# Edits to an 85-residue minibinder on a lysine-rich helical face

The target is a DUF2258 domain-containing protein, possibly one domain of a longer chain. The site is awkward because it is both greasy and strongly basic. Target residues I26, F27, Y34, L35, F38, W53 and I61 offer hydrophobic and aromatic surface, but K23, K28, K30, R31, K40, K46 and K50 sit among them. A binder has to cover the first group while giving the second group's positive charges suitable partners.

Structures and outcomes here are all computed predictions of interface quality, and no experiment backs them.

Target sequence: MKETFWESFMPLTQRFKISPTSKGAIFKLKRWFYLNFFTKISAEVKERNKQAWLELSRRLIDEINRRGASDKPARITLEYEKGANNEFTPLRATVELMEIKPLEVFTIELGKEERKVEEKTGEAEILKAQLSQLLKKAQELGISVEELIKRQS

Starting binder, the first parent sequence: NRIEILKDLIEILKEFIEQNSGSIGSGELNKEEFDLFDKVYEAFADIIDEKMKENPEKVERLLNKLEESDGDDFPIMKSFLDKLQ

Structure prediction before any mutation:
């Protein structure tokens, strides 16, 4: 039932979820490979698939290490072919490397007063809002932040 | 049995990697670590193939749950092996 509706020569795509680290992304891909291309097949196909997998895995490791990105959040998308005997042929692996940045920071106080924080926050919030508006207008006009800094010198 | 041996190997490898890798994300990806886990997954797949001959419906159910799992491979693999026994 699992393979009855597709031809063995059609390219397939596996898009994994975002992983908190690139290391974790590769392990998700490894688990997927061994479950889908290393069970319920002949020893000859297992060896073929293992070699294709090892080449893919080692190249992913090299590229992530070259970028120093082992701890960066990542999503892997793999394009591959599946042969009639469950032969695994990877065609293209796309790695989206990301950074986590806070969208918003807020604090809930559950017992003590917040007077001092609000006074400092109030002045900082006004300055932040003015800076944000300036940066937004600069982006709308196509002016880079670096150019603005140079003009002020 | 072979399942118990594999569970012990997984734990030993986890401890070995933690001693030699340091904190997660602190350095380069270690090819030797990945090679060791390839061998672990190969043994895991062999056990799946053997159990599939004995009770295919049970193994397929467990494999579907494993495929949907998201998280740390070590607890997932150990839980799966426990259920195969």
């Amino acid at each position: 039932m699992k393979e009855t509706f597709w031809e063995s020569f059609m390219p397939l795509t596996q898009r994994f979820k975002i992983s908190p680290t690139s290391k974790g992304a590769i392990f998700k891909l490894k688990r997927w490979f061994y479950l889908n291309f290393f069970t319920k097949i002949s020893a000859e196909v297992k060896e073929r698939n293992k070699q294709a997998w090892l080449e893919l895995s080692r190249r992913l490791i090299d590229e992530i290490n070259r970028r120093g990105a082992s701890d960066k959040p990542a999503r892997i998308t793999l394009e591959y072919e599946k042969g009639a005997n469950n032969e695994f042929t990877p065609l293209r692996a796309t790695v989206e490397l990301m950074e986590i940045k806070p969208l918003e920071v807020f604090t809930i106080e559950l017992g003590k007063e917040e007077r001092k924080v609000e006074e400092k926050t109030g002045e900082a919030e006004i300055l932040k809002a003015q800076l944000s508006q300036l940066l937004k207008k600069a982006q709308e006009l196509g002016i880079s932040v670096e150019e603005l800094i140079k003009r002020q010198s | 049995n072979r399942i118990e041996i594999l569970k012990d190997l997984i734990e030993i490898l986890k401890e070995f990697i933690e001693q030699n890798s340091g904190s997660i994300g602190s350095g380069e990806l270690n090819k030797e670590e990945f090679d060791l886990f390839d061998k672990v997954y190969e043994a895991f797949a062999d056990i799946i193939d053997e159990k599939m001959k004995e009770n295919p419906e049970k193994v397929e159910r467990l494999l579907n749950k494993l495929e949907e799992s998201d998280g740390d491979d070590f607890p997932i693999m150990k839980s799966f092996l426990d259920k195969l026994q």

## Round 1: E33Q and E42F

Both edits are in the binder's helix 2. E33 forms a salt bridge with target K23. E42 does the same with K50 and also packs against Y34 and F38.

The pair brings a predicted loss, so the parent sequence stays. Q33 has no steady target contact, while F42 lies against F38, K50, W53 and L54 in a shifted pose. Both edits remove a negative charge facing a lysine, which may cost more than the added aromatic contact returns.

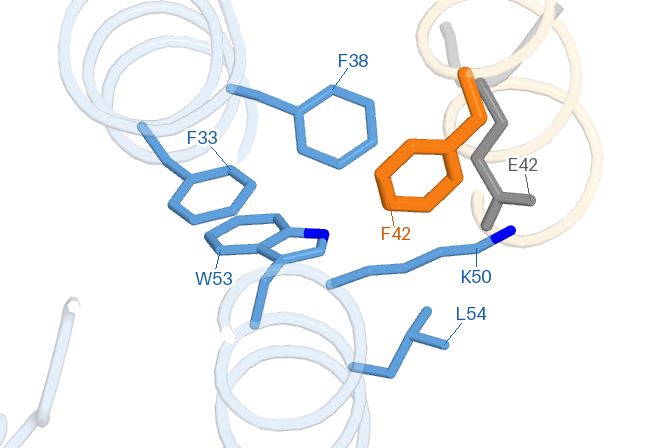
Close-up of E42F, with the old side chain gray, the new one orange and target residues F33, F38, K50, W53 and L54 blue; the old binder is laid onto the new pose. Only one of the repeated predictions is pictured each time, with dashes for its possible hydrogen bonds; the text follows the consensus of the predictions, so the two can differ.

## Round 2: E28R and A45M

E28, in a loop, packs on target N65. A45, in helix 2, makes a small contact with F38.

This is a large predicted gain, and both edits join the parent sequence. R28 keeps N65 and adds a hydrogen bond from its own backbone to S70. M45 reaches Y34, L35, F38 and T39. A longer nonpolar side chain plausibly suits that greasy patch, though the round can't separate the two edits.

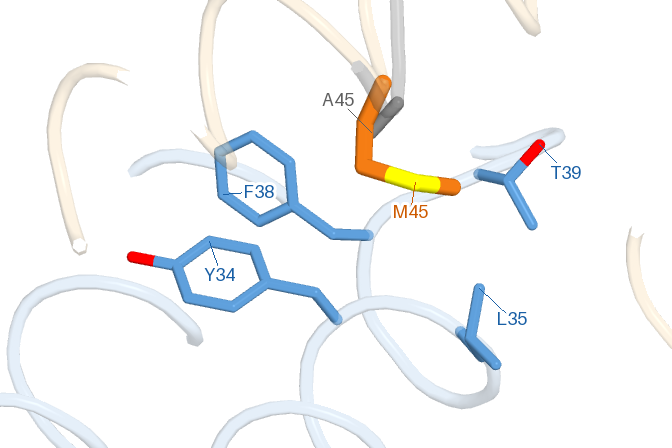
Close-up of A45M with target residues Y34, L35, F38 and T39.

## Round 3: I48P

Binder I48 is inside helix 2 and only grazes target T39, so little direct contact is at stake.

The result is a large predicted loss, and the parent sequence is kept. P48 has no steady contact, and nearby D49 loses its hold on T39. The likely reason is the helix itself: proline fits poorly in the middle of one.

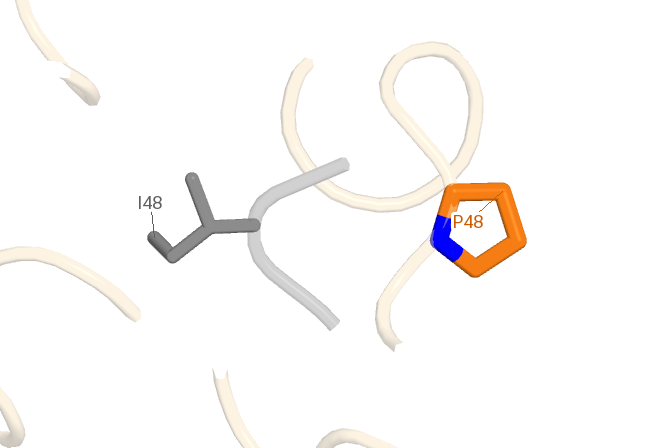
Close-up of I48P, with the old binder laid onto the new pose; no target residue is close enough to be drawn.

## Round 4: F37M, D38Q and E60G

F37 packs on target F27 and K30. Its neighbor D38 has a salt bridge with K30 and hydrogen bonds to Y34 and W53. E60, in helix 3, pairs with K40.

Together they give a large predicted loss, and none is carried forward. M37 keeps both of its contacts, but Q38 has only marginal ones and G60 has none. Glutamine's lack of charge may weaken the match to K30, though three edits share this result.

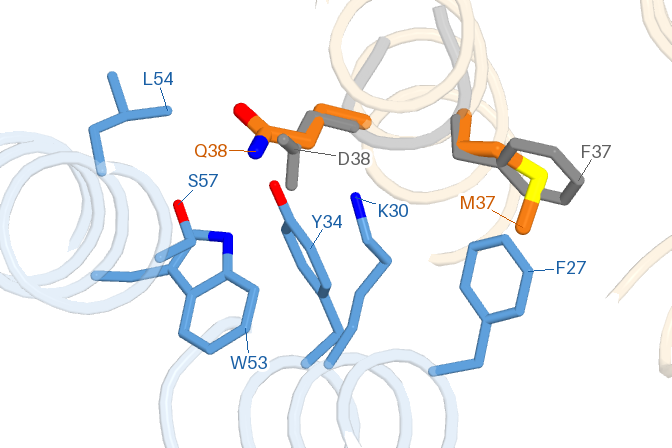
Close-up of F37M and D38Q with target residues F27, K30, Y34, W53, L54 and S57.

## Round 5: R28F, L63K and D70E

R28 packs on target N65 and bonds to S70 through its backbone. L63 grazes L35. D70, in a loop, has salt bridges with K17 and K28.

A predicted loss follows, and the parent sequence stands. F28 still touches N65 but loses the S70 bond, K63 packs on L35, and E70 keeps only K17. Phenylalanine can't offer the polar side chain that arginine does beside N65, which may contribute.

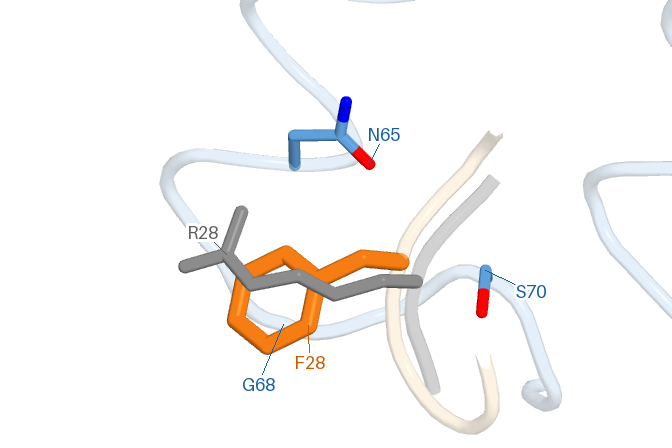
Close-up of R28F with target residues N65, G68 and S70; the old binder is laid onto the new pose.

## Round 6: R28E and I76Y

R28 is edited again, with the same N65 and S70 contacts at stake. I76, in helix 4, barely reaches target R31.

The model returns a predicted loss, and the parent sequence is unchanged. E28 packs on N65 without the S70 bond, and Y76 finds no steady partner. The lost bond is a plausible factor, but the two edits can't be told apart.

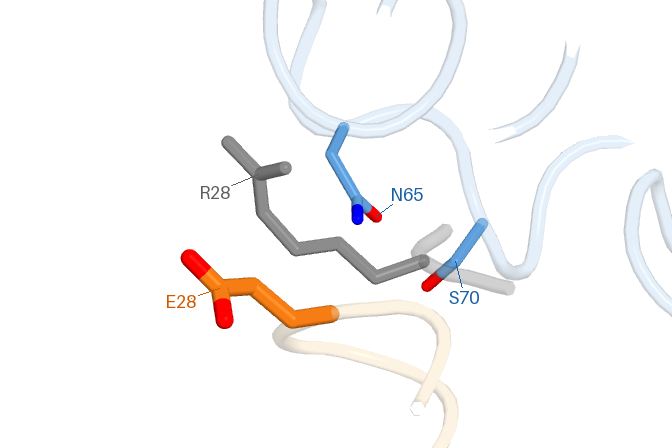
Close-up of R28E with target residues N65 and S70; the old binder is laid onto the new pose.

## Round 7: E42H

This edit stands alone. E42 has its salt bridge with target K50 and packs on Y34 and F38.

It causes a large predicted loss, so E42 stays. The model no longer settles on a dependable placement for the binder, which leaves no new contacts to interpret. Histidine lacks glutamate's negative charge, a likely handicap beside K50.

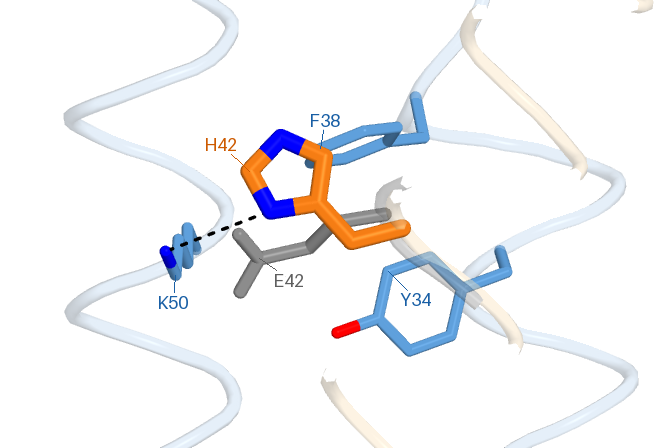
Close-up of E42H with target residues Y34, F38 and K50.

## Round 8: R28K and D38E

R28K keeps a positive charge next to target N65 and S70. D38E keeps a negative one next to K30, Y34 and W53, on a longer side chain.

Even so, the predicted loss is large, and both edits are dropped. The placement is again too uncertain for contacts to be read. If D38E contributes, its extra length may be poorly tolerated, but that is only a guess.

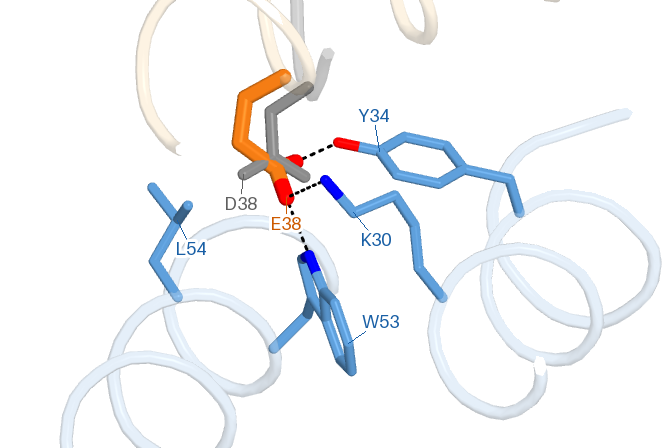
Close-up of D38E with target residues K30, Y34, W53 and L54.

## Round 9: K31N

Binder K31, in helix 2, packs on target I61 and forms a salt bridge with D62, one of the site's few acidic residues.

Changing it alone produces a predicted loss, and K31 remains. N31 only brushes R58 and I61, and the D62 salt bridge is gone. Asparagine is shorter and uncharged, which probably explains the result.

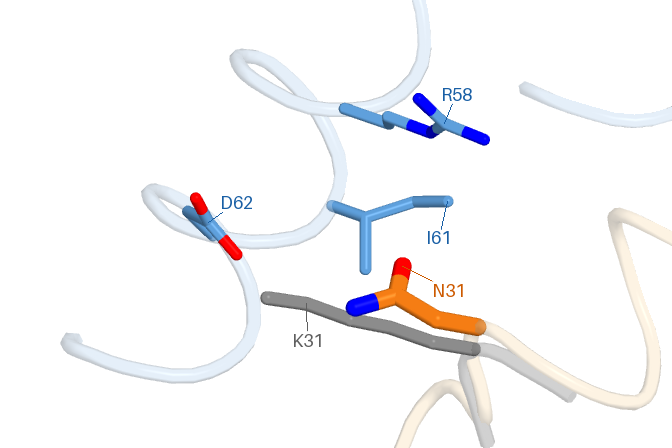
Close-up of K31N with target residues R58, I61 and D62.

## Round 10: R28K and M45L

R28 contacts target N65 and S70, and M45 packs on Y34, L35, F38 and T39.

The outcome is a predicted loss, with no change to the parent sequence. K28 keeps those contacts and adds a side-chain hydrogen bond to the backbone of N65. L45 gives up L35. Leucine's different shape may cover the patch less fully, but contacts elsewhere weaken too, so the cause isn't clear.

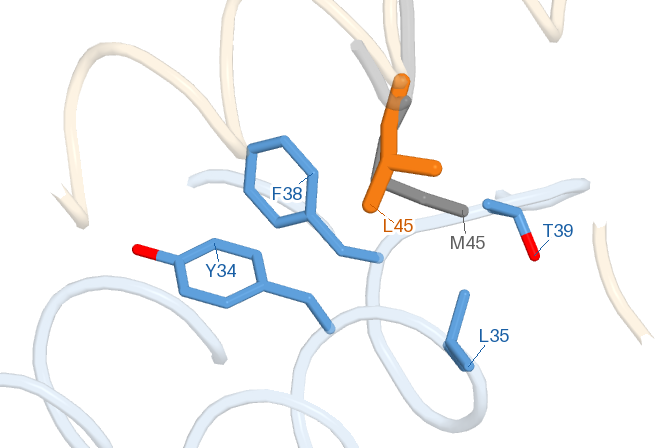
Close-up of M45L with target residues Y34, L35, F38 and T39.

## Round 11: E60L and D70N

Both of these binder residues are acidic and face lysines: E60 pairs with target K40, and D70 with K17 and K28.

Neutralizing both yields a predicted loss, and neither edit is kept. L60 barely touches K40, and N70 barely touches R31. The loss of negative charge on a basic surface is the simplest explanation, though the share of each edit is unknown.

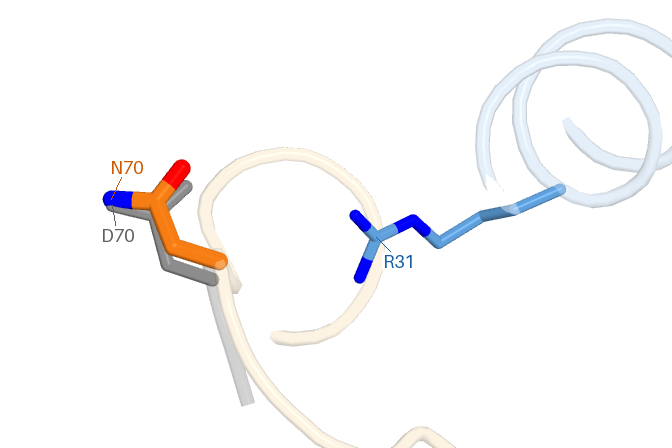
Close-up of D70N with target residue R31; the old binder is laid onto the new pose.

## Round 12: F37L, D38Y and E42D

Three helix 2 positions change at once: F37 on target F27 and K30, D38 on K30, Y34 and W53, and E42 on Y34, F38 and K50.

This is a large predicted loss, and the parent sequence holds. The binder takes up a different pose, with L37 against T21, Y38 against K23 and S70, and D42 paired with K23. Tyrosine can't replace the charge of D38, but no single edit can be blamed.

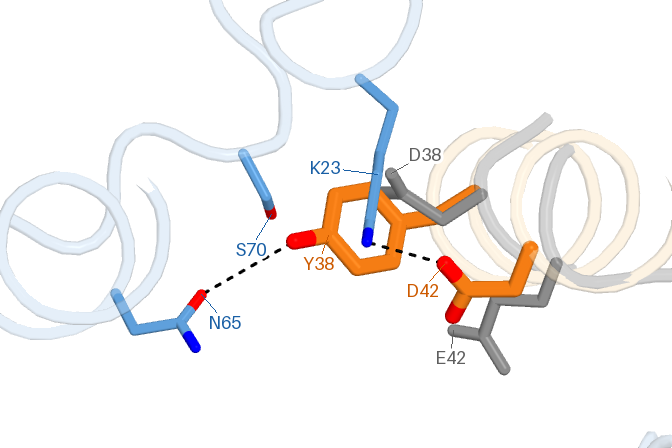
Close-up of D38Y and E42D with target residues K23, N65 and S70; the old binder is laid onto the new pose.

## Round 13: L29V, E60R and L63K

L29, in a loop, packs on target K23, I61, I64, N65 and S70, and its backbone bonds to N65. E60 pairs with K40, and L63 grazes L35.

The prediction is essentially level, so the parent sequence is retained. V29 keeps K23, I61 and the backbone bond, R60 has no steady contact, and K63 packs on L35 and bonds to its backbone. Gains and losses may simply offset each other.

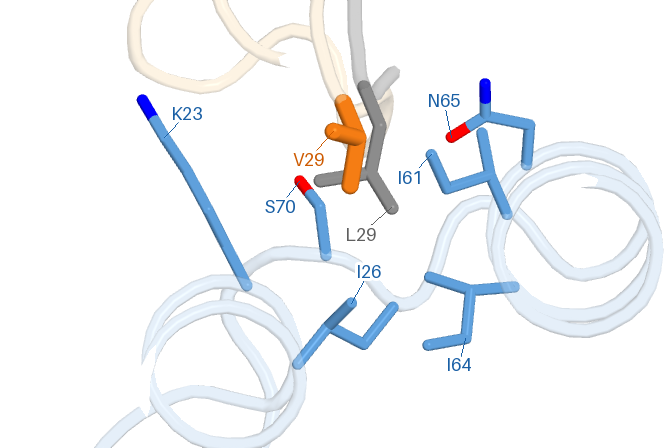
Close-up of L29V with target residues K23, I26, I61, I64, N65 and S70.

## Round 14: E67Y

Binder E67, in helix 3, packs on target L35 and hydrogen-bonds to N36.

On its own, this edit brings a predicted loss, and E67 stays. Y67 keeps L35 and gains W32 but loses the N36 bond. Tyrosine's bulk may fit poorly here, although the contacts don't settle the matter.

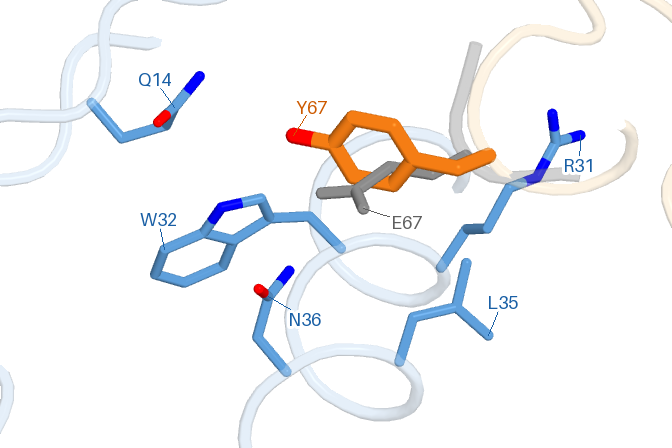
Close-up of E67Y with target residues Q14, R31, W32, L35 and N36.

## Round 15: L66F

Binder L66, also in helix 3, packs on target R31 and L35, and its backbone bonds to R31.

This single edit gives a predicted gain, and F66 enters the parent sequence. The listed contacts are exactly the same as before. A larger aromatic side chain may simply cover R31 and L35 better.

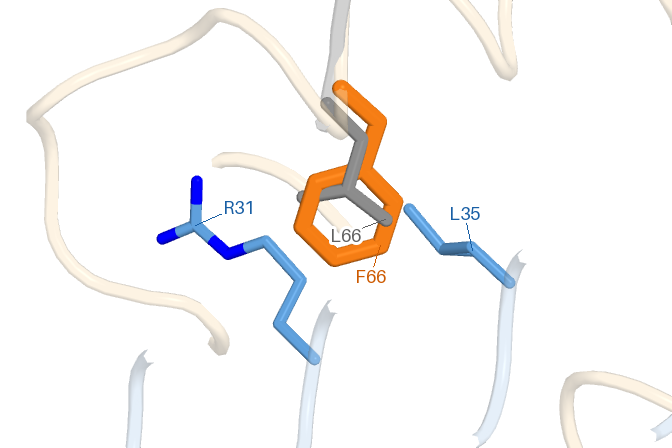
Close-up of L66F with target residues R31 and L35.

## Round 16: L29I, F37V and M52R

L29 covers target K23, I61, I64, N65 and S70. F37 packs on F27 and K30, and M52 on K40.

The trio earns a predicted gain, and all three edits are carried forward. I29 keeps K23, I61, I64 and its backbone bond to N65, and V37 keeps both partners. R52 hydrogen-bonds to T39 despite lying near the like-charged K40. Neighboring G27 and R28 also gain hydrogen bonds, and the contacts don't show which edit matters most.

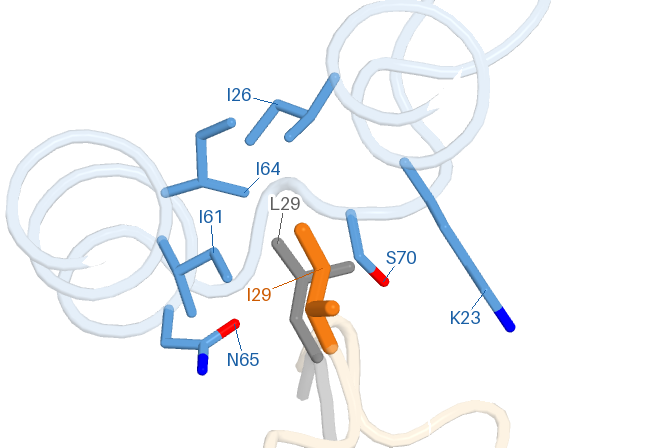
Close-up of L29I with target residues K23, I26, I61, I64, N65 and S70.

## Round 17: E33N, E67I and S69N

E33 pairs with target K23, E67 contacts L35 and N36, and the backbone of S69 bonds to K28 and R31.

The prediction barely moves, so the parent sequence stays as it is. N33 loses its salt bridge, I67 exchanges the N36 bond for contact with W32, and N69 keeps its backbone bonds. The added greasy contact may offset the lost polar ones.

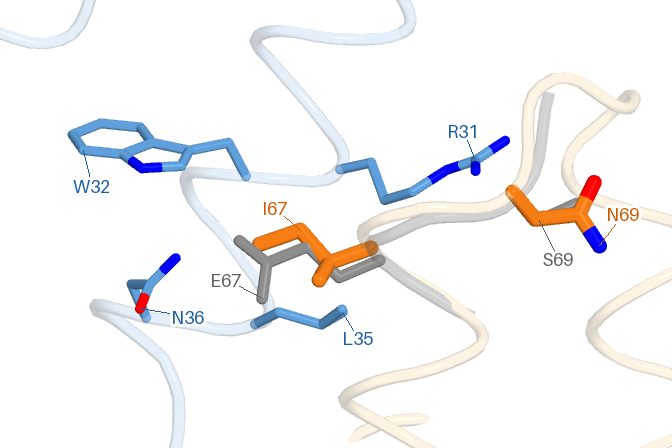
Close-up of E67I and S69N with target residues R31, W32, L35 and N36.

## The resulting design

The best design is the parent sequence from round 16. It carries E28R, L29I, F37V, A45M, M52R and L66F, and shows a large predicted gain over the start.

Final binder: NRIEILKDLIEILKEFIEQNSGSIGSGRINKEEFDLVDKVYEAFMDIIDEKRKENPEKVERLLNKFEESDGDDFPIMKSFLDKLQ

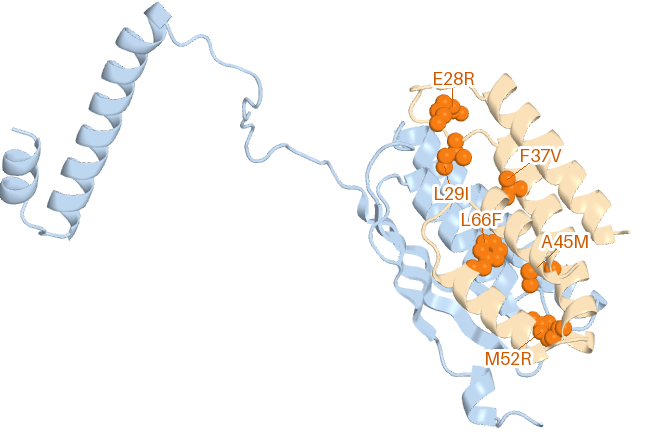
The whole final complex, with the target pale blue, the binder pale orange and the side chains that differ from the start shown as orange spheres.

## What this target wants from a binder

The predictions favor a helix 2 that alternates acid with grease. D38 faces target K30, Y34 and W53, and every replacement tried there (Q, E, Y) falls in a round with a large loss, though always alongside other edits. E42 faces K50, and H42 alone is enough for a large loss. Acidic side chains look like the safe choice at both positions. K31 is the useful exception, a positive charge matched to target D62.

For the greasy patches, the predictions favor methionine at 45, over Y34, L35 and F38, and phenylalanine at 66, over R31 and L35. Only the second is supported by an edit made alone. F34 and Y41 also make broad contacts but are never varied. Position 37 accepts valine, and position 29 accepts isoleucine, in the company of other edits.

Some positions are less clear. Arginine at 28 belongs to the best design, but its replacements are always tested with partners. Acids at 33 and 60 meet lysines, yet each can be lost in a round that comes out level, so those salt bridges may be expendable. At 67, tyrosine is disfavored, while isoleucine appears in a level round.

The main things to avoid are proline inside helix 2 and giving up the acids at 38 and 42 for extra hydrophobic contact.